An exposed tryptophan, set among arginines and glutamates on a strand, is the most distinctive feature of this site on 3-aminobutyryl-CoA ammonia lyase, a bacterial enzyme. The binder is a nanobody, and residues in both proteins are numbered sequentially along the chains shown here. Every structure and every verdict on binding below is computed; nothing has been measured in the laboratory.

Target sequence: MTEAFLRVRVGSEDAHYGTIAAGAFVMQLFGDLATEITVRRDGDEGLLRAYESVEFLAPVRPGDFLECRARMIREGKTSRTFAAEAWKVVTTRQDLGESAADVLEEPVLVARAVGTTVVQAHLQRKTGAGAGSDRASS
Starting nanobody: QVQLVESGGGLVRTGGSLRLSCAASGSGVYISAVKWYRQAPGLQREWIATIFSVFTDRYASSVEGRFTGSRENEETVYLYLNNLEPEDTAVYYCEVVIAGELRNYWGQGTQVTVSS

Folding the sequences together gives this model.
């Protein structure tokens, strides 16, 4: 099973309408996860070819913490299709003060996407069924 | 097309245990998260747990330490309900997040009844 995840605090430079992070920032995180997936599967960073779907489901603000994951869900000869999710786990509380924040009891799904990365056959350095859990965990 | 089956409810005495099951089937199904809720008569539906594929599971304070989630496989998640009390009587629901799907899937609910 080829999977990747990350955790990030949203910075102020990632917002461009004041208090709401741009969707481009979340897409950058998904791109990073897609790259890790093809590195794990093929030993190559690949090329992100396209997204077939993207949904932004809840607002994200500077100071929020996100936990993001992606998983390879389909695989062709050179294509690697991944599903990605971003979950907010810490939220700012600007209503209580500039520096106020809470750890969310219930995490909130804030974005999801399905995309495809391509690794040309001559660049693939690994063979067989995707990364095993033991190999991927090292 | 995804098919979702909830099961495992029933009648149990105070102090007893039950295992709820939330199973999704279909071509290429991978559960990324299951959110568990319950609704007692006359009350609003309450979030009680989120069981993730890769992140630390989360529990509402009302059930932490007594309820435990477990992934059986990519298509099935269990919620173990231990040390049940009459206040746990409710209809229990799972909401399933499947990797690559554009919608979440809801179970029909399973009744848990805890008697004295």
């Amino acid at each position: 099973m080829t999977e990747a995840f990350l955790r990030v605090r949203v910075g102020s430079e990632d917002a461009h309408y004041g208090t709401i992070a741009a969707g481009a920032f979340v897409m950058q995180l998904f791109g990073d996860l897609a790259t890790e997936i093809t590195v794990r599967r093929d030993g190559d960073e690949g090329l992100l070819r396209a997204y077939e779907s993207v949904e932004f489901l809840a607002p994200v603000r500077p100071g929020d913490f996100l936990e993001c994951r992606a998983r390879m869900i389909r695989e062709g000869k050179t294509s690697r299709t991944f599903a990605a999710e971003a979950w907010k786990v810490v939220t700012t509380r600007q209503d209580l003060g500039e520096s106020a924040a809470d750890v969310l009891e219930e995490p909130v799904l804030v974005a999801r996407a399905v995309g495809t990365t391509v690794v040309q056959a001559h660049l693939q350095r690994k063979t067989g069924a995707g990364a095993g859990s033991d190999r991927a965990s090292s | 097309q995804v098919q979702l089956v909830e099961s495992g409810g029933g009648l149990v005495r105070t102090g007893g245990s039950l295992r709820l099951s939330c199973a999704a089937s279909g071509s290429g199904v991978y559960i990324s998260a299951v959110k568990w809720y319950r609704q007692a008569p006359g009350l609003q539906r309450e979030w009680i747990a989120t069981i993730f594929s890769v992140f630390t599971d989360r529990y509402a304070s009302s059930v932490e330490g007594r309820f435990t989630g477990s992934r059986e496989n990519e298509e099935t998640v269990y919620l173990y309900l231990n040390n049940l009390e009459p206040e746990d009587t409710a209809v229990y629901y799972c909401e399933v997040v499947i990797a690559g799907e554009l919608r979440n899937y809801w179970g029909q609910g399973t009744q848990v009844t805890v008697s004295s």

The tryptophan is target Trp87. In the starting model, binder Ala33, Phe52, Phe55 and Val97 all rest against it. Around this aromatic center the contacts are more polar. Binder Lys35 forms a salt bridge with target Glu106, the Arg58 side chain hydrogen-bonds to the backbone of target Leu104, and Ser32 hydrogen-bonds to target Glu85. Binder Tyr30 and Glu74 meet target Arg71, while Asn104 hydrogen-bonds to target Arg112. This is the first working design, and each new design is compared with whichever working design is current.

The first design combines two mutations, Ala33 to Glu in CDR1 and Leu102 to Phe in CDR3. Together they are predicted to destabilize the complex strongly, so the starting nanobody remains the working design. Ala33 is a small residue resting against target Trp87, and Leu102 only grazes target Ser53, Glu55 and Arg112. With both changed, the model no longer gives a trustworthy placement of the nanobody. A likely burden is the charge that Glu33 brings to an aromatic, nonpolar contact, but this pair alone cannot separate the two mutations.

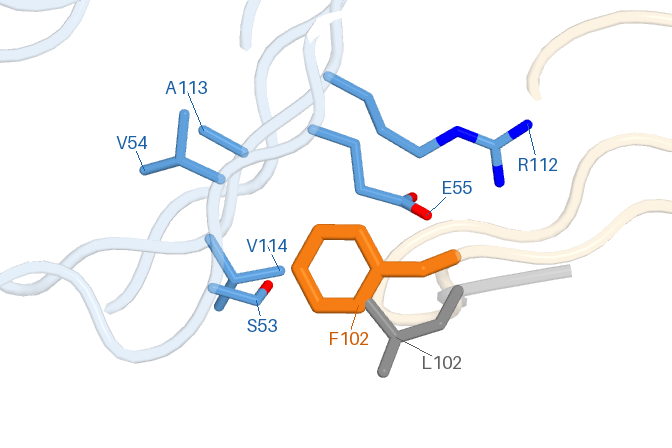
Leu102 to Phe near target Ser53, Glu55 and Arg112, laid onto the earlier design's pose, with the old side chain gray, the new one orange and the target's residues blue. Each close-up shows one of several predicted models, with close polar atoms joined by dashes; a bond that most other predictions lack is treated as absent in the text.

The next design carries one mutation, Arg58 to Tyr in CDR2. It is predicted to destabilize the complex strongly, and the working design is unchanged. Arg58 lies against target Pro107, and its side chain hydrogen-bonds to the backbone of target Leu104. The tyrosine version has no reliable predicted pose, so its own contacts cannot be read. Since this mutation stands alone, the loss belongs to it. Tyrosine lacks arginine's positive charge, which probably suits a loop containing target Glu105 and Glu106.

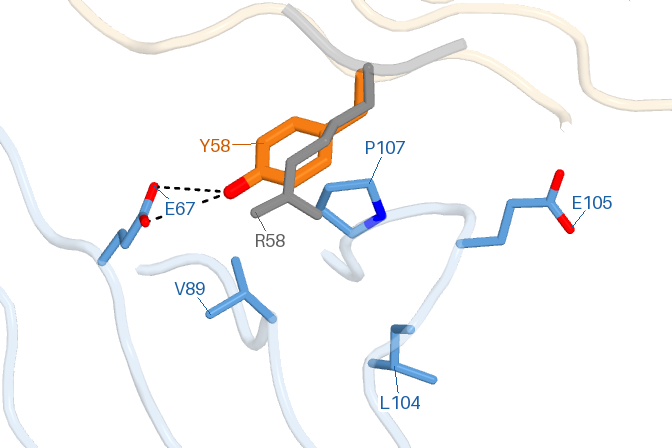
Arg58 to Tyr, with target Leu104, Glu105 and Pro107 among the residues drawn.

Two CDR3 mutations come next, Val97 to Ile and Leu102 to Phe. The pair is predicted to stabilize the complex, and both mutations are carried forward in the new working design. Ile97 keeps Val97's place against target Trp87. The contact at position 102 changes much more: where Leu102 merely grazed the target, Phe102 lies against target Ser53, Val54, Glu55, Arg112, Ala113 and Val114. The larger aromatic side chain plausibly accounts for that broader contact, though the gain belongs to the pair. Phe102 is also clearly compatible with a good predicted complex, which makes Glu33 the more suspect partner in the earlier design that held both.

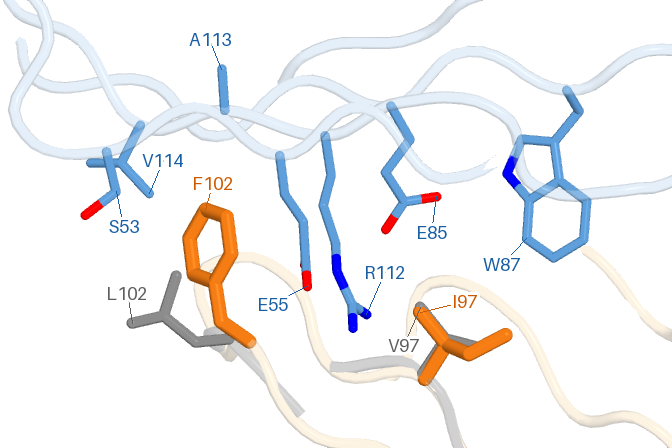
Leu102 to Phe and Val97 to Ile, with target Ser53, Glu55, Trp87, Arg112, Ala113 and Val114 among the residues drawn.

The same two positions change again, Ile97 to Lys and Phe102 to Asp. This design is predicted to destabilize the complex strongly, so Ile97 and Phe102 stay. In the working design Ile97 touches target Trp87, and Phe102 covers the patch from Ser53 to Glu55 and from Arg112 to Val114. With lysine and aspartate there, the prediction offers no dependable pose. Both mutations put a charge where a nonpolar side chain had been, a probable reason for the loss, but their shares cannot be divided.

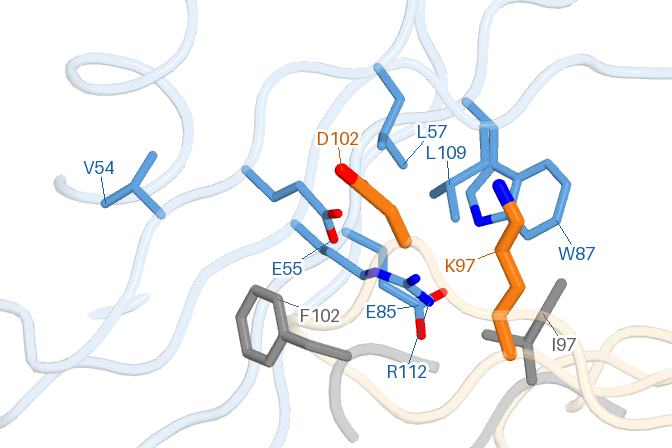
Phe102 to Asp and Ile97 to Lys, laid onto the earlier design's pose, with target Val54, Glu55, Trp87 and Arg112 among the residues drawn.

Here the mutations are Tyr30 to Asp in CDR1 and Phe55 to Val in CDR2. They are predicted to destabilize the complex strongly, and the working design stands. Tyr30 has been hydrogen-bonding to target Glu3 and lying against target Arg71; Phe55 spans target Glu67, Cys68, Arg69 and Trp87. No firm placement is predicted for the variant. Valine is smaller than phenylalanine and has no ring, so it probably covers less of that surface. Asp30 could also contribute, and the pair does not settle which matters more.

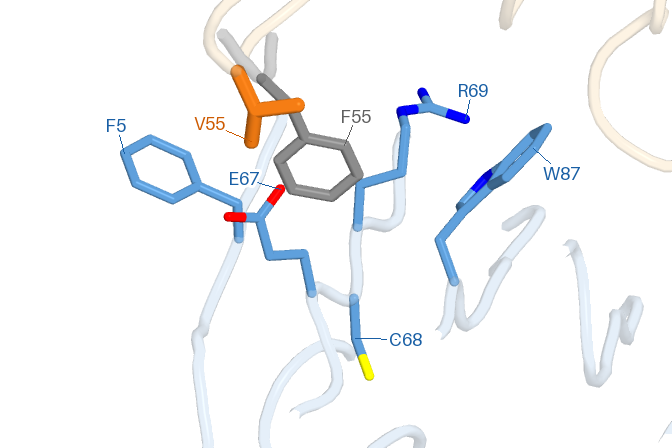
Phe55 to Val, laid onto the earlier design's pose, with target Glu67, Cys68, Arg69 and Trp87 among the residues drawn.

A gentler pair follows in CDR3, Ile97 to Leu and Phe102 to Ile. It too is predicted to destabilize the complex strongly, leaving the working design as it was. Both replacements are nonpolar, yet the modelled interface loses its dependable pose. Phe102 had been the wide aromatic contact on target Ser53 through Glu55 and Arg112 through Val114, and isoleucine has no ring with which to replace it. That is a plausible cause, but the change at position 97, beside target Trp87, may also matter.

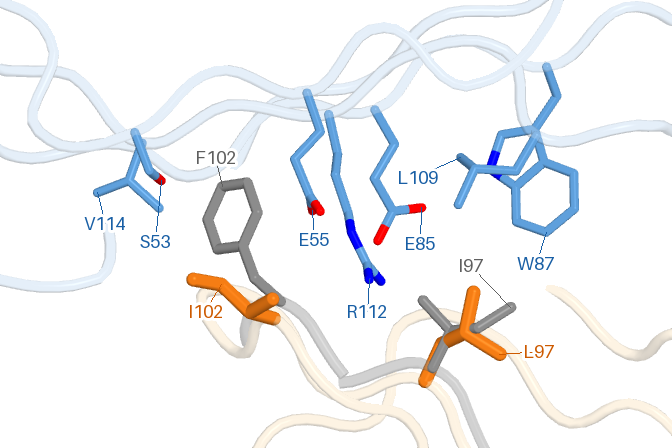
Phe102 to Ile and Ile97 to Leu, with target Ser53, Glu55, Trp87, Arg112 and Val114 among the residues drawn.

A single mutation, Glu101 to Lys, reverses a charge in CDR3. It is predicted to stabilize the complex, and Lys101 joins the working design. The contacts do not explain why. Glu101 is only at the fringe of target Arg112 in the working design, and Lys101 sits just as marginally there. Because nothing else changes, the predicted gain does belong to this mutation, even though its origin is unclear.

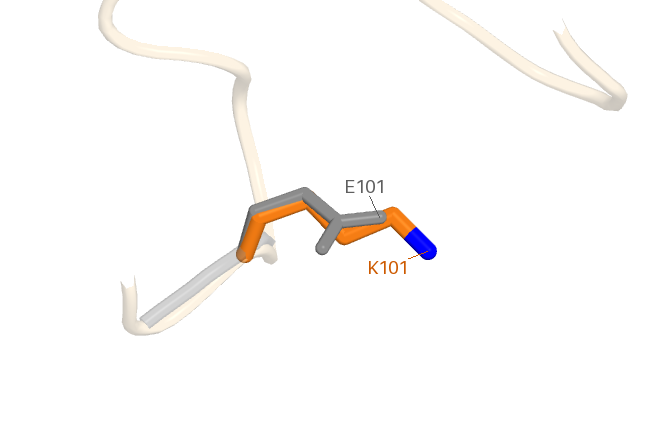
Glu101 to Lys, with no target residue close enough to be drawn.

The next design has Thr56 to Glu in CDR2 and Ala99 to Asp in CDR3. The two are predicted to stabilize the complex, and both enter the working design. Position 56 has no steady contact with the target before or after. At position 99, alanine only skims target Arg69, Ile73, Ala83 and Glu85, whereas Asp99 forms salt bridges with target Arg69 and Arg71 and rests on Ala83. Opposite charges offer a reasonable explanation, although Asp99 also comes near the like-charged Glu85. There are losses elsewhere: binder Ser32 no longer lies against Arg69, and binder Glu74 gives up its salt bridge with Arg71. The contacts point to Asp99, but no design tests it without Glu56.

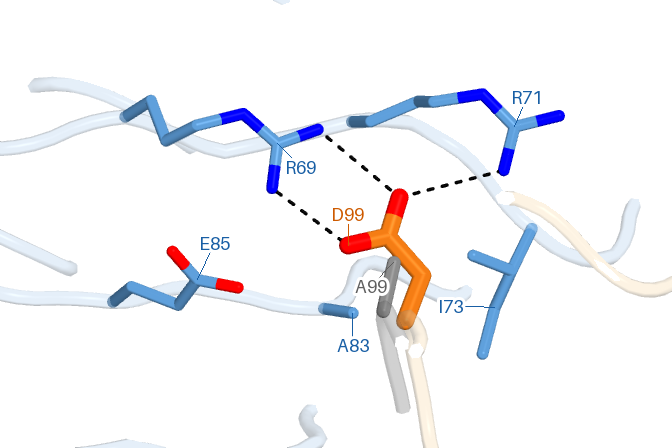
Ala99 to Asp, with target Arg69, Arg71, Ile73, Ala83 and Glu85.

Now Tyr30 becomes Asp and Phe102 becomes Leu. The combination is predicted to destabilize the complex strongly, so neither mutation is kept. Asp30 still touches target Arg71 and adds a salt bridge to it. Leu102, however, loses the broad side-chain contact that Phe102 made with target Ser53, Val54, Glu55, Arg112, Ala113 and Val114, and retains only a hydrogen bond from its own backbone to Arg112. The smaller, nonaromatic side chain is a likely source of the loss, with the caveat that Tyr30 changed too. A new salt bridge is evidently not enough to rescue this pair.

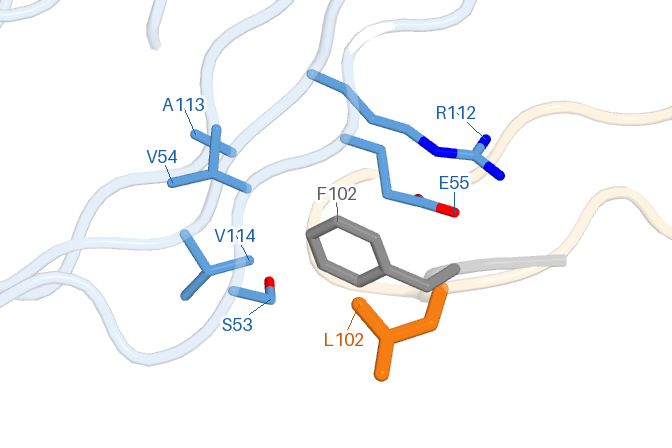
Phe102 to Leu, with target Ser53, Val54, Glu55, Arg112, Ala113 and Val114.

Two neighbors in CDR2 change together, Val54 to Arg and Phe55 to Tyr. This design is predicted to destabilize the complex strongly, and the working design keeps Val54 and Phe55. On contacts alone the result is surprising. Arg54 reaches target Glu3, Phe5 and Arg69 and forms a salt bridge with Glu3, while the Tyr55 side chain hydrogen-bonds to the backbone of Arg69. Tyr55 still meets Glu67, Arg69 and Trp87, though it loses Cys68. One possible cost is the like charge of Arg54 beside target Arg69, but the contacts do not fully account for so large a drop.

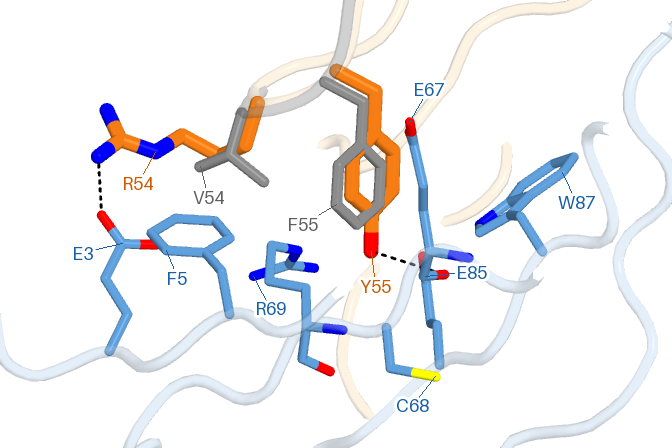
Phe55 to Tyr and Val54 to Arg, with target Glu3, Phe5, Cys68, Arg69 and Trp87 among the residues drawn.

Tryptophan enters twice in the next design, as Phe52 to Trp in CDR2 and Asn104 to Trp in CDR3. The complex is predicted to be strongly destabilized, and both original residues remain. Phe52 normally lies against target Trp87 and Pro107, and Asn104 hydrogen-bonds to target Arg112. The variant has no pose that can be trusted. Tryptophan is larger than either residue it replaces, so crowding is a reasonable inference, but the two sites cannot be judged separately.

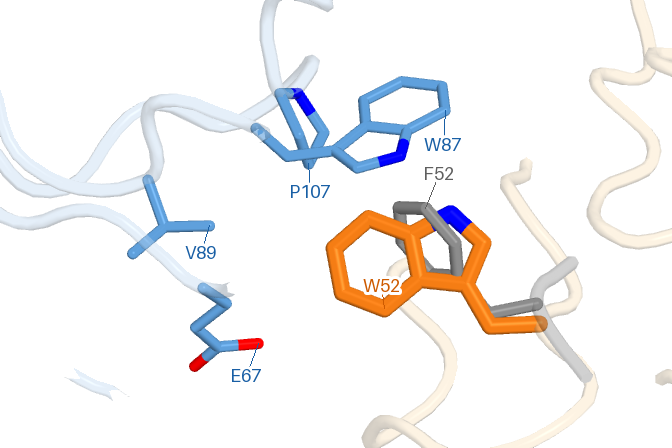
Phe52 to Trp, with target Glu67, Trp87, Val89 and Pro107.

In CDR1, Tyr30 to Trp is paired with Ser32 to Lys. Together they are predicted to destabilize the complex strongly, and the working design does not change. Tyr30 rests against target Arg71, and Ser32 hydrogen-bonds to target Glu85. The altered loop yields no settled pose. Both new side chains are bulkier than the old ones, which may be more than this part of the interface accommodates. Lysine's charge, opposite to that of Glu85, does not prevent the predicted loss.

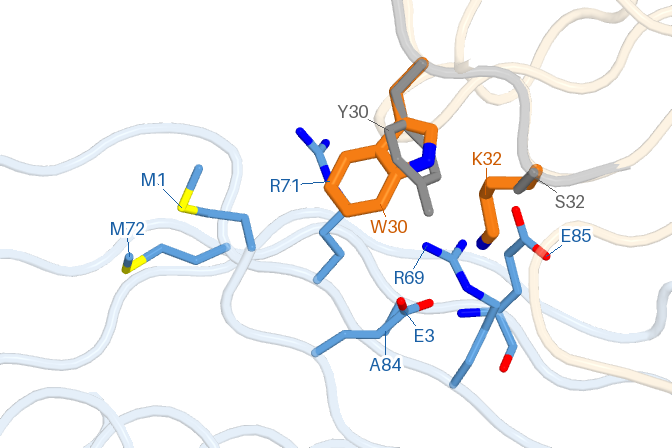
Ser32 to Lys and Tyr30 to Trp, laid onto the earlier design's pose, with target Glu3, Arg69, Arg71 and Glu85 among the residues drawn.

Lys35 to His, also in CDR1, is tested alone. It is predicted to leave the stability of the complex about the same, and the working design keeps Lys35. The contacts do shift. Lys35 has a salt bridge with target Glu106, whereas His35 lies against target Trp87. Binder Tyr37 gains a hydrogen bond to Glu106, and binder Trp47 and Thr50 now rest on target Pro107, while the backbone hydrogen bond from binder Ser61 to target Glu105 disappears. These gains and losses may roughly offset one another.

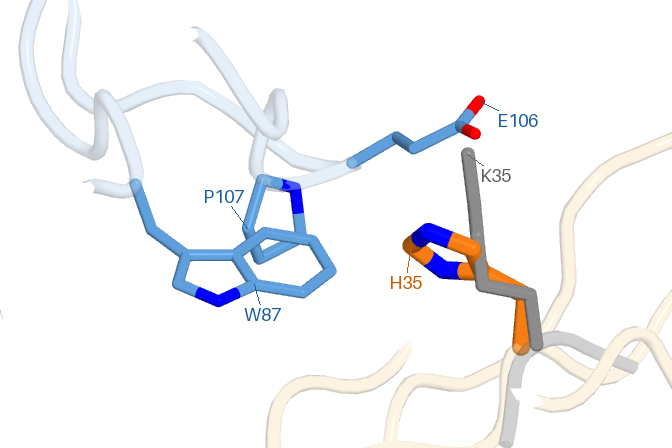
Lys35 to His, with target Trp87, Glu106 and Pro107.

The following design joins Ser53 to Ile in CDR2 with Arg103 to Lys in CDR3. Its predicted effect on stability is negligible, so the working design is retained. Residue 53 stays at the edge of target Glu3 and Arg69 with either side chain, and residue 103 remains a marginal neighbor of target Arg112. Such slight contacts fit the small effect, as does the positive charge preserved at position 103.

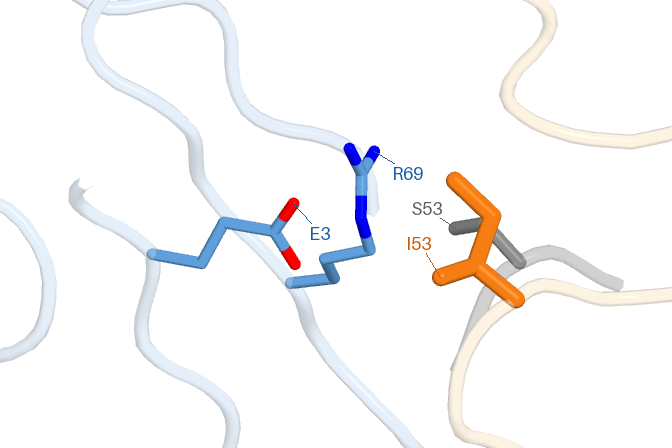
Ser53 to Ile, with target Glu3 and Arg69.

Another pair is Ser32 to Gly in CDR1 and Thr50 to Asn in CDR2. It is predicted to destabilize the complex, clearly but less severely than many of the designs above, and the working design holds. Ser32's hydrogen bond to target Glu85 is gone, since glycine has no side chain to make it, and Gly32 only brushes Arg69 and Glu85. Asn50 gains contact with target Pro107, and binder Arg58 gains one with Val89, but Asp99 no longer rests on Ala83. The lost hydrogen bond is a plausible contributor, though Asn50 shares in the result.

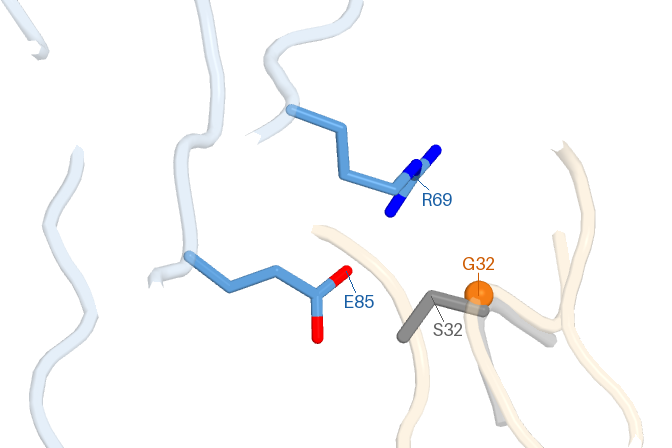
Ser32 to Gly, with target Arg69 and Glu85.

The best design overall is therefore the one that added Glu56 and Asp99 to Ile97, Phe102 and Lys101. It is predicted to be far more stable in complex than the starting nanobody, and its modelled interface is confident.

Final nanobody: QVQLVESGGGLVRTGGSLRLSCAASGSGVYISAVKWYRQAPGLQREWIATIFSVFEDRYASSVEGRFTGSRENEETVYLYLNNLEPEDTAVYYCEVIIDGKFRNYWGQGTQVTVSS

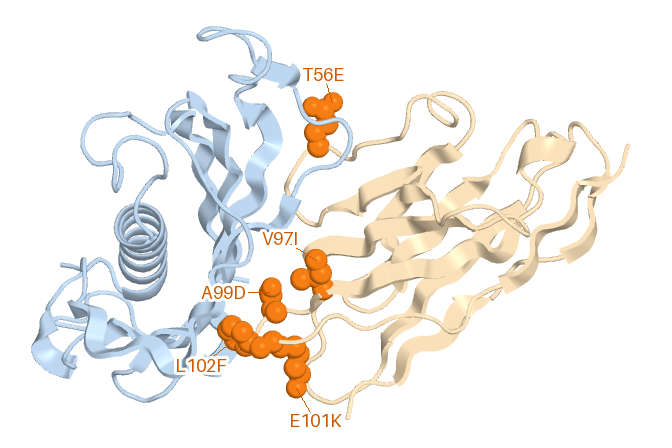
The whole final complex, with the target pale blue, the binder pale orange and the side chains that differ from the start shown as orange spheres.

For this target, the predictions favor a nonpolar center around target Trp87, formed by binder Ala33, Phe52, Phe55 and Ile97. Charge at position 33 or 97 appears in strongly disfavored designs, and so does each replacement tried at 52 or 55, always alongside another mutation. Position 102 favors phenylalanine, which spreads over target Ser53 to Glu55 and Arg112 to Val114; aspartate, isoleucine and leucine all occur in designs that fare far worse, though never alone.

Around that center, polar groups need matching partners. Arg58 is the best-supported choice at its position, because its replacement by tyrosine was tested alone. An acidic residue at 99 suits target Arg69 and Arg71, with some doubt because Glu56 arrived with it. Small, hydrogen-bonding Ser32 suits target Glu85 better than lysine or glycine in the pairs tested, and Tyr30 is best left in place. Lys101 is favored for reasons the contacts do not show. Position 35 accepts lysine or histidine, and the edge positions 53 and 103 tolerate the conservative pair tried there. The main things to avoid are charge against the nonpolar center, loss of the ring at 102, and the assumption that a new salt bridge or hydrogen bond will by itself improve the predicted complex.